Reading a minibinder's interface with an HPt domain

The binder covers a mostly helical patch of its target, an HPt domain-containing protein from unclassified Lachnospiraceae. The patch mixes aromatic and aliphatic side chains with charged and polar ones, and the 94-residue minibinder meets it with its second and third helices. Every structure and every change in binding described here is computed, not measured.

Target sequence: MDADQKKMLEEKGFDVDGTMKRFLNNETLYLKCLRKFLDDSSFDKLKAAYQSGNCKEAFEGAHTMKGFVSNLGINEIYHLLIPMVEKLRVQDLNLDAEMNQLETLYRETYKVIEEL

Starting binder: DNEEIAEFLSRILEVIQDDFVRYLAIFLVELVKRASDDDIDDEEIYDILNQLRFVLAVLKLELEQKGEDDSEAEAIRELIRMVRKLIRRVKRSR

Predicted complex (target, then binder):
């Protein structure tokens, strides 16, 4: 990963240094895992389940997404998902604001990773 | 058994041509080594479990992309089974 790529990720709030240590400082492995974010369907599943009022499926999607972004160091999304997961765990579907914010962050993050 | 795991991963690396899956297998070897350290604490065990679950998720995505008929699909399925076994083993150590 070159300095421009690292700066681009850090400006988006990624914890690049801590995450690289997690991946044994293997840049090729980290970058390939980052691109799997583009293929992960947990956001789409969360959104669809939330829109249909299916709290169990929304919880499972949010929990999966949280695990995925935490390992990749995508901390803005991770921190938003923490309280969302807890609300879904107790079947609280009052999350319209959080879902809107999450979709914005997801689309921005998707674009950043796609352009690497 | 760490030697058994290392032998399994060596066999998988002979079959797998995809560099990404090969990197994941090497990463798994390192996670197994860390989990086998007698001095390992609960925080590191938790970190290793989170990393194993992440590898599991990535391998599932890789299998979906390759398709059921891909020549490497069975090796990826065996890796997935090994990761699940490792998760159970690491949980038992605590």
């Amino acid at each position: 990963m070159d300095a421009d790529q690292k700066k681009m990720l850090e400006e988006k709030g990624f914890d690049v240094d801590g995450t690289m240590k997690r991946f044994l400082n293997n840049e090729t492995l980290y970058l390939k895992c980052l691109r799997k974010f583009l293929d992960d369907s947990s956001f789409d599943k969360l959104k669809a389940a939330y829109q249909s009022g299916n709290c169990k499926e929304a919880f499972e999607g949010a929990h999966t997404m949280k695990g995925f972004v935490s390992n990749l160091g995508i901390n803005e999304i991770y921190h938003l998902l923490i309280p969302m997961v807890e609300k879904l765990r107790v079947q609280d579907l009052n999350l319209d604001a959080e879902m809107n914010q999450l979709e914005t962050l997801y689309r921005e993050t998707y674009k950043v990773i796609e352009e690497l | 058994d760490n030697e058994e795991i290392a032998e399994f991963l060596s066999r998988i690396l002979e079959v797998i041509q995809d560099d990404f899956v090969r990197y994941l297998a090497i990463f798994l070897v390192e996670l197994v080594k860390r989990a086998s350290d007698d001095d390992i604490d609960d925080e590191e065990i938790y970190d290793i479990l989170n990393q194993l679950r992440f590898v599991l998720a990535v391998l599932k995505l890789e299998l979906e992309q390759k398709g059921e008929d891909d020549s490497e699909a069975e090796a990826i399925r065996e890796l997935i089974r090994m990761v699940r076994k490792l998760i159970r083993r690491v949980k038992r150590s605590r």

All substitutions are in the binder, and each variant is made from, and compared with, the best design so far.

Variant 1. Is binding lost with phenylalanine 54 to histidine, valine 58 to threonine and glutamate 62 to valine? Prediction: Yes, it declines sharply. In the starting binder, Phe54 nestles among the target's Phe23, Cys33, Phe68, Asn71 and Leu72, Val58 touches target Phe68, and Glu62 forms a salt bridge with target Lys36. The variant cannot be placed reliably on the target. Making two nonpolar contacts more polar and removing a charge pair could each contribute.

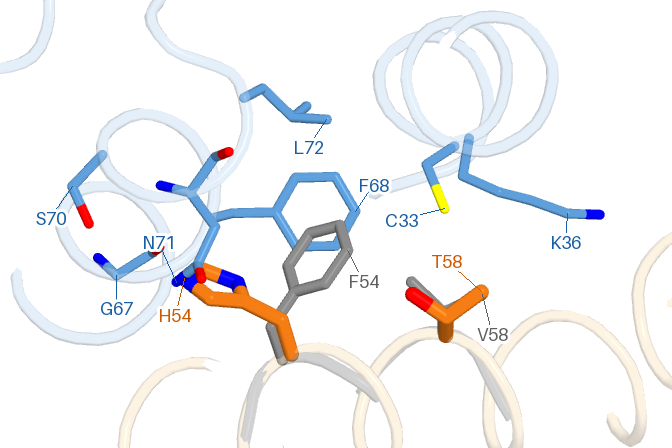
Phenylalanine 54 to histidine and valine 58 to threonine, overlaid on the earlier pose near target Cys33, Lys36, Phe68 and Leu72, with old side chains gray, new ones orange and target residues blue. Only one of the repeated predictions is pictured each time, with dashes for its possible hydrogen bonds; only those that persist from model to model count as bonds in the text.

Variant 2. What word describes the effect of phenylalanine 20 to methionine, phenylalanine 54 to tryptophan and glutamate 62 to leucine? Prediction: Decline, and a large one. The binder adopts a different pose. Its Phe20 lay against target Leu29, Lys32, Cys33 and Lys36, whereas Met20 meets Phe23, Leu24 and Leu29. Trp54 keeps only target Phe23 and Asn71, and Leu62 trades the salt bridge for contact with target Leu29. No one substitution can be singled out.

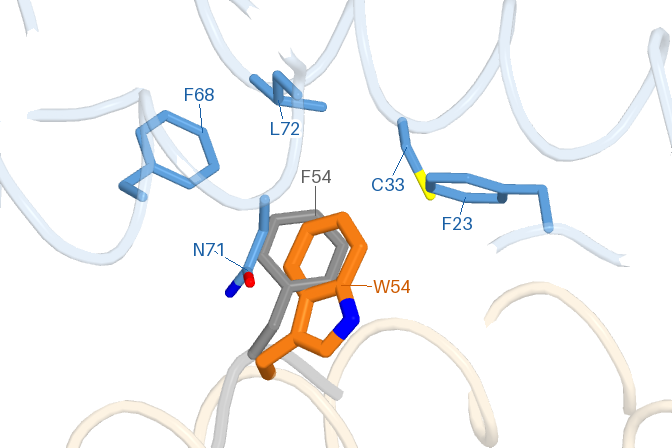
Phenylalanine 54 to tryptophan, with target Phe23, Cys33, Phe68, Asn71 and Leu72.

Variant 3. Would phenylalanine 54 to tryptophan alone be a step backward? Prediction: Yes, binding worsens greatly. No dependable pose emerges, so this substitution is damaging even without its earlier companions. Tryptophan's double ring is probably too bulky for the largely hydrophobic pocket that phenylalanine occupies.

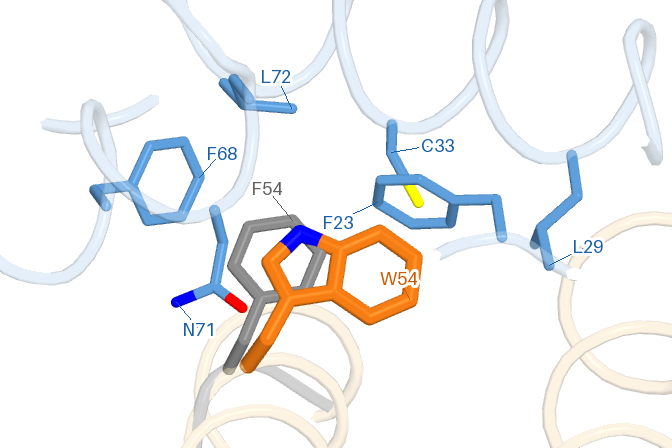
Phenylalanine 54 to tryptophan, overlaid on the earlier pose among target Phe23, Cys33, Phe68 and Leu72.

Variant 4. What would you anticipate from phenylalanine 20 to isoleucine, leucine 24 to asparagine and asparagine 50 to serine? Prediction: A steep decline. The pose shifts, Ile20 reaches only target Leu24 and Leu29, and Asn24 gives up the contact that binder Leu24 made with target Leu29. Ser50 hydrogen-bonds to target Asn71 and the backbone of Gly67, where Asn50 only grazed Asn71. These bonds apparently cannot make up for disturbed packing along the binder's second helix.

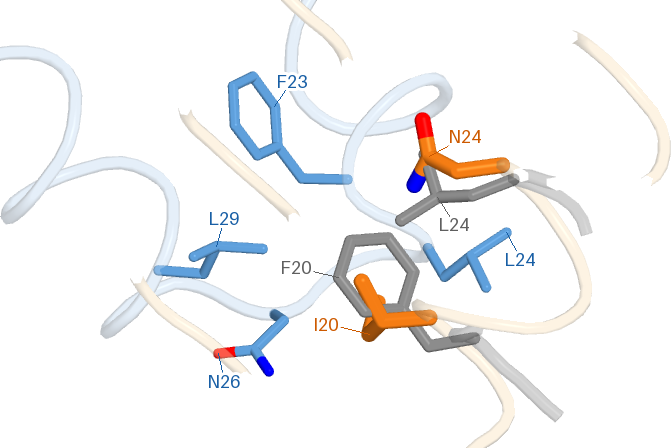
Phenylalanine 20 to isoleucine and leucine 24 to asparagine, with the old binder overlaid on the new pose beside target Phe23, Leu24, Asn26 and Leu29.

Variant 5. Does glutamine 65 to alanine improve the fit to the target? Prediction: No, binding is essentially unchanged. The binder's Gln65 hydrogen-bonds to target Lys36 and Asp39, while alanine makes no lasting contact. Those bonds seem to add little, perhaps because water serves the charged groups equally well. The starting binder remains the best design so far.

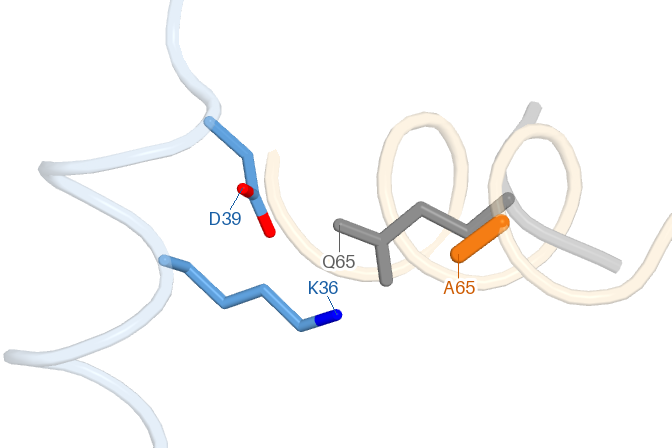
Glutamine 65 to alanine, with target Lys36 and Asp39.

Variant 6. Is binding lost with alanine 57 to histidine? Prediction: No, it is gained. Like alanine, histidine touches target Phe68, but it also hydrogen-bonds to target Asp40. Its ring offers both a flat face and a polar edge, which plausibly suits a spot between an aromatic and an acidic residue. Elsewhere, binder Gln51 gains a hydrogen bond to the backbone of target Arg22, while binder Val58 and Leu61 lose touch with Phe68. His57 is carried forward.

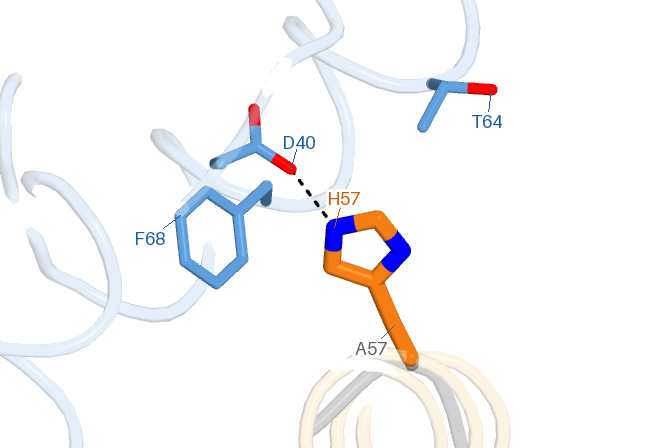
Alanine 57 to histidine, with target Asp40, Thr64 and Phe68.

Variant 7. What is the binding consequence of glutamine 65 to arginine? Prediction: Negligible. Arginine replaces the hydrogen bonds to target Lys36 and Asp39 with a positive charge near Lys36, itself positive. Binder Leu61 gains contact with Lys36, and binder Gln51 loses its new hydrogen bond. That even a like charge is tolerated suggests little depends on position 65.

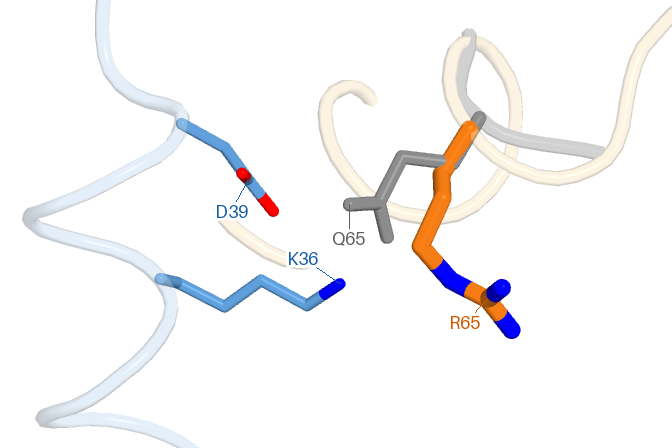
Glutamine 65 to arginine, with target Lys36 and Asp39.

Variant 8. Would glutamine 65 to phenylalanine set the binder back? Prediction: No, it is more like standing still. The hydrogen bonds to target Lys36 and Asp39 disappear again, and the ring finds no steady partner. Small, charged and aromatic replacements have all made little difference, and Gln65 stays.

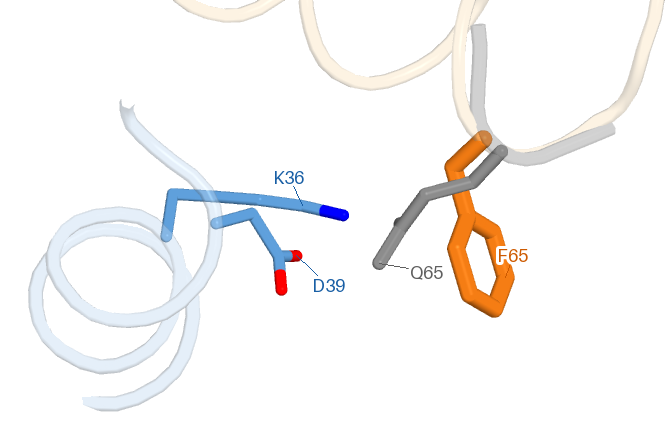
Glutamine 65 to phenylalanine, with target Lys36 and Asp39.

Variant 9. If you tried phenylalanine 20 to leucine, what would you expect? Prediction: An improvement. Leucine keeps the contacts with target Lys32 and Lys36 but gives up Leu29 and Cys33, and binder Leu61 now touches Lys36 too. A lysine's carbon chain offers nonpolar surface, which leucine may fit more comfortably than a rigid ring, although the contacts alone do not explain the gain. Leu20 joins His57 in the best design so far.

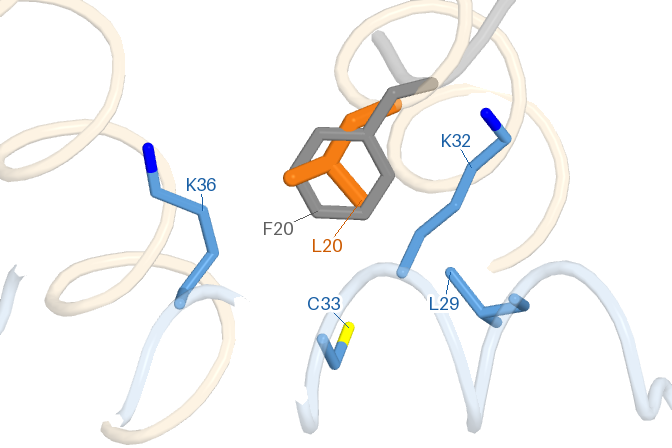
Phenylalanine 20 to leucine, with target Leu29, Lys32, Cys33 and Lys36.

Variant 10. Do tyrosine 23 to phenylalanine, leucine 24 to lysine and phenylalanine 54 to valine improve complementarity? Prediction: No, binding worsens drastically. Beforehand, binder Tyr23 rests on target Asn26, Thr28, Leu29 and Lys32, binder Leu24 on target Leu29, and Phe54 in its pocket. Afterward, no pose can be trusted. Valine may underfill the pocket and lysine may be ill suited to Leu29, but the effects cannot be separated.

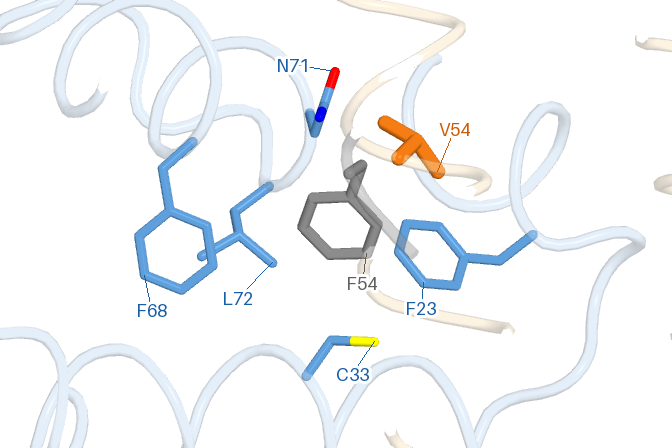
Phenylalanine 54 to valine, with target Phe23, Cys33, Phe68, Asn71 and Leu72.

Variant 11. Does binding suffer with leucine 61 to arginine? Prediction: Yes, severely. Leucine lies against target Lys36 and Asp40. Arginine keeps Asp40 and hydrogen-bonds to target Ser41 and the backbone of Asp39, but leaves Lys36. The new bonds may not repay the lost nonpolar contact and the cost of drawing a charge out of water.

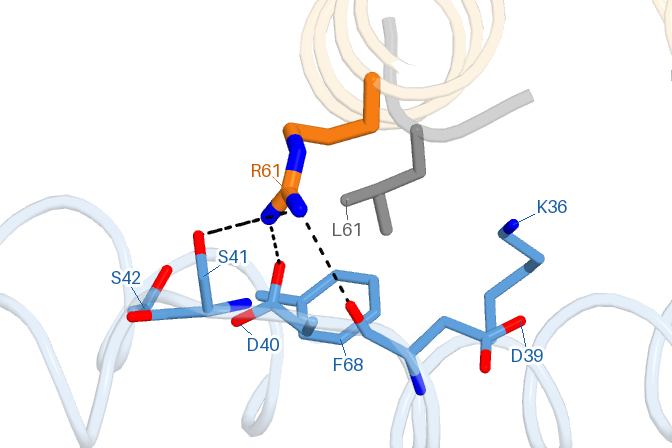
Leucine 61 to arginine, with target Lys36, Asp39, Asp40 and Ser41.

Variant 12. What verdict sums up phenylalanine 54 to tyrosine? Prediction: Decline, by a wide margin. Adding just a hydroxyl leaves the binder without a credible pose. The pocket lined by target Phe23, Cys33, Phe68 and Leu72 probably lacks the room or a suitable partner for it. Together with the other replacements here, this suggests a need for both phenylalanine's size and its nonpolar character.

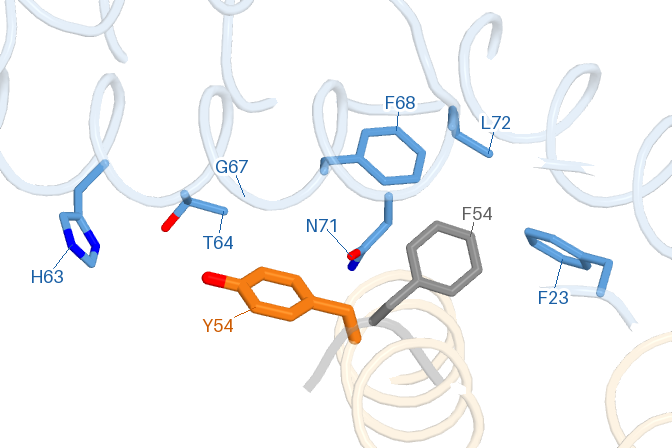
Phenylalanine 54 to tyrosine, with target Phe23, Thr64, Gly67, Phe68, Asn71 and Leu72.

Variant 13. Would aspartate 19 to asparagine, glutamine 51 to methionine and leucine 61 to phenylalanine be a step backward? Prediction: Yes, binding worsens. Asn19 hydrogen-bonds to target Lys32, which aspartate hardly reached. Met51 touches target Arg22 and Phe23 but loses the hydrogen bond to Arg22's backbone, and Phe61 keeps target Lys36 but not Asp40. New contacts form around target Arg22 and Leu24, while binder Leu20 loses target Lys32 and binder Tyr23 loses target Asn26 and Leu29. The losses seem to outweigh the gains, with no single cause isolated.

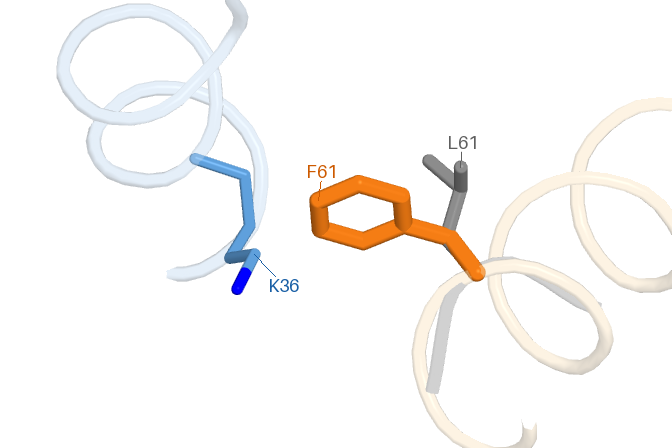
Leucine 61 to phenylalanine, with the old binder overlaid on the new pose beside target Lys36.

Variant 14. What would you anticipate from leucine 20 to glutamate, glutamine 51 to methionine and glutamine 65 to tyrosine? Prediction: A large decline. Glu20 still touches target Lys32 and forms a salt bridge with Lys36. However, Met51 again forfeits the backbone hydrogen bond, Tyr65 drops the bonds to target Lys36 and Asp39, and binder Tyr23 again leaves target Asn26 and Leu29. Since position 65 has been tolerant, Glu20 and Met51 are the likelier causes.

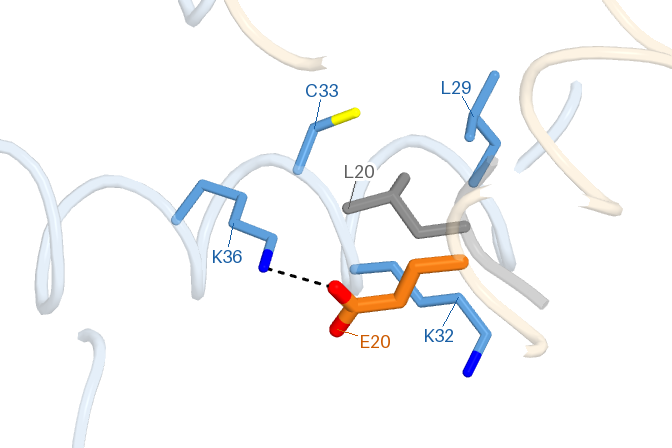
Leucine 20 to glutamate, with target Leu29, Lys32, Cys33 and Lys36.

Variant 15. Do valine 21 to alanine, phenylalanine 27 to tyrosine and leucine 56 to arginine improve complementarity? Prediction: Yes, binding improves. Tyr27 keeps the ring's contacts with target Leu24 and Leu29, adds target Phe23, and hydrogen-bonds to the backbone of target Arg22. Binder Glu62 also gains packing against target Lys36. Positions 21 and 56 have no sustained target contact before or after, so Tyr27 is the plausible contributor, though it is not tested alone. All three are carried forward.

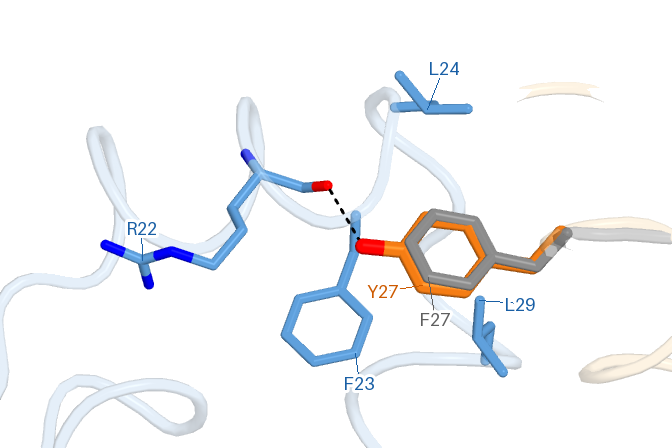
Phenylalanine 27 to tyrosine, with target Arg22, Phe23, Leu24 and Leu29.

Variant 16. Is binding lost with leucine 61 to isoleucine? Prediction: No, it is preserved. Isoleucine lies against target Lys36 and Asp40 just as leucine does, suggesting that either medium-sized aliphatic side chain serves here. Leu61 stays.

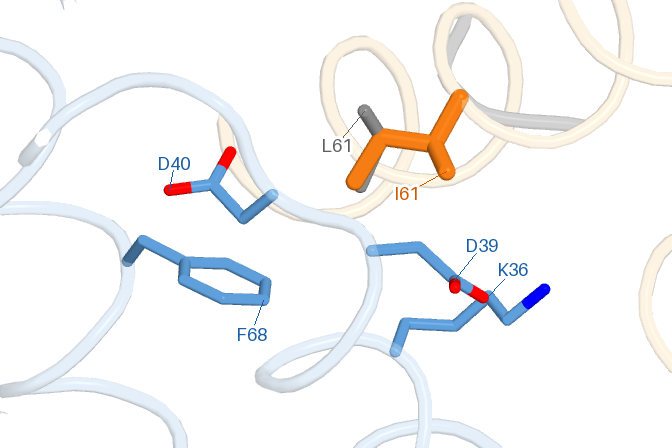
Leucine 61 to isoleucine, with target Lys36, Asp39, Asp40 and Phe68.

The best design overall is variant 15, which differs from the start by Leu20, Ala21, Tyr27, Arg56 and His57. It is predicted to bind far better than the starting binder, and its interface is modelled with confidence.

Final binder: DNEEIAEFLSRILEVIQDDLARYLAIYLVELVKRASDDDIDDEEIYDILNQLRFVRHVLKLELEQKGEDDSEAEAIRELIRMVRKLIRRVKRSR

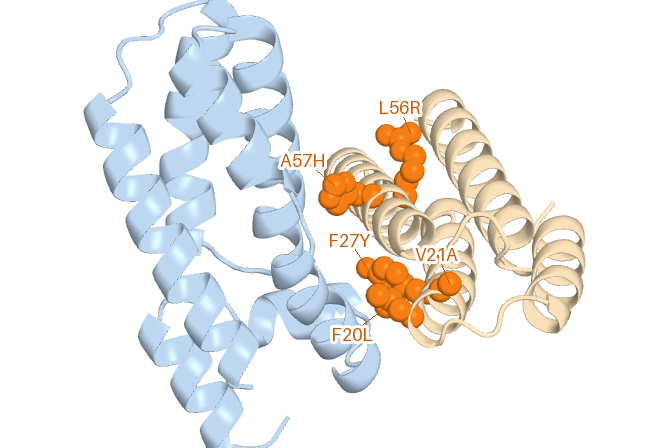
The final complex, with the target pale blue, the binder pale orange and side chains that differ from the start as orange spheres.

What does this target want from a binder? Above all, the predictions favor phenylalanine at binder position 54, in the pocket formed by target Phe23, Cys33, Phe68, Asn71 and Leu72. They also favor histidine at 57 between target Asp40 and Phe68, leucine at 20 along target Lys32 and Lys36, and leucine or isoleucine at 61 against target Lys36 and Asp40. Tyrosine at 27, able to pack while reaching the backbone of target Arg22, is favored as part of a group. The binder's Tyr23 and Leu24 on target Leu29, Gln51 on target Arg22 and Glu62 paired with target Lys36 seem worth keeping, though none is changed alone. Position 65 accepts varied side chains.

The predictions argue against tryptophan or tyrosine at 54 and arginine at 61. With less certainty, because they appear only in combinations, they also disfavor histidine or valine at 54, glutamate at 20, polar residues at 24 and methionine at 51. On this surface, a new hydrogen bond appears most useful when the packing around it survives.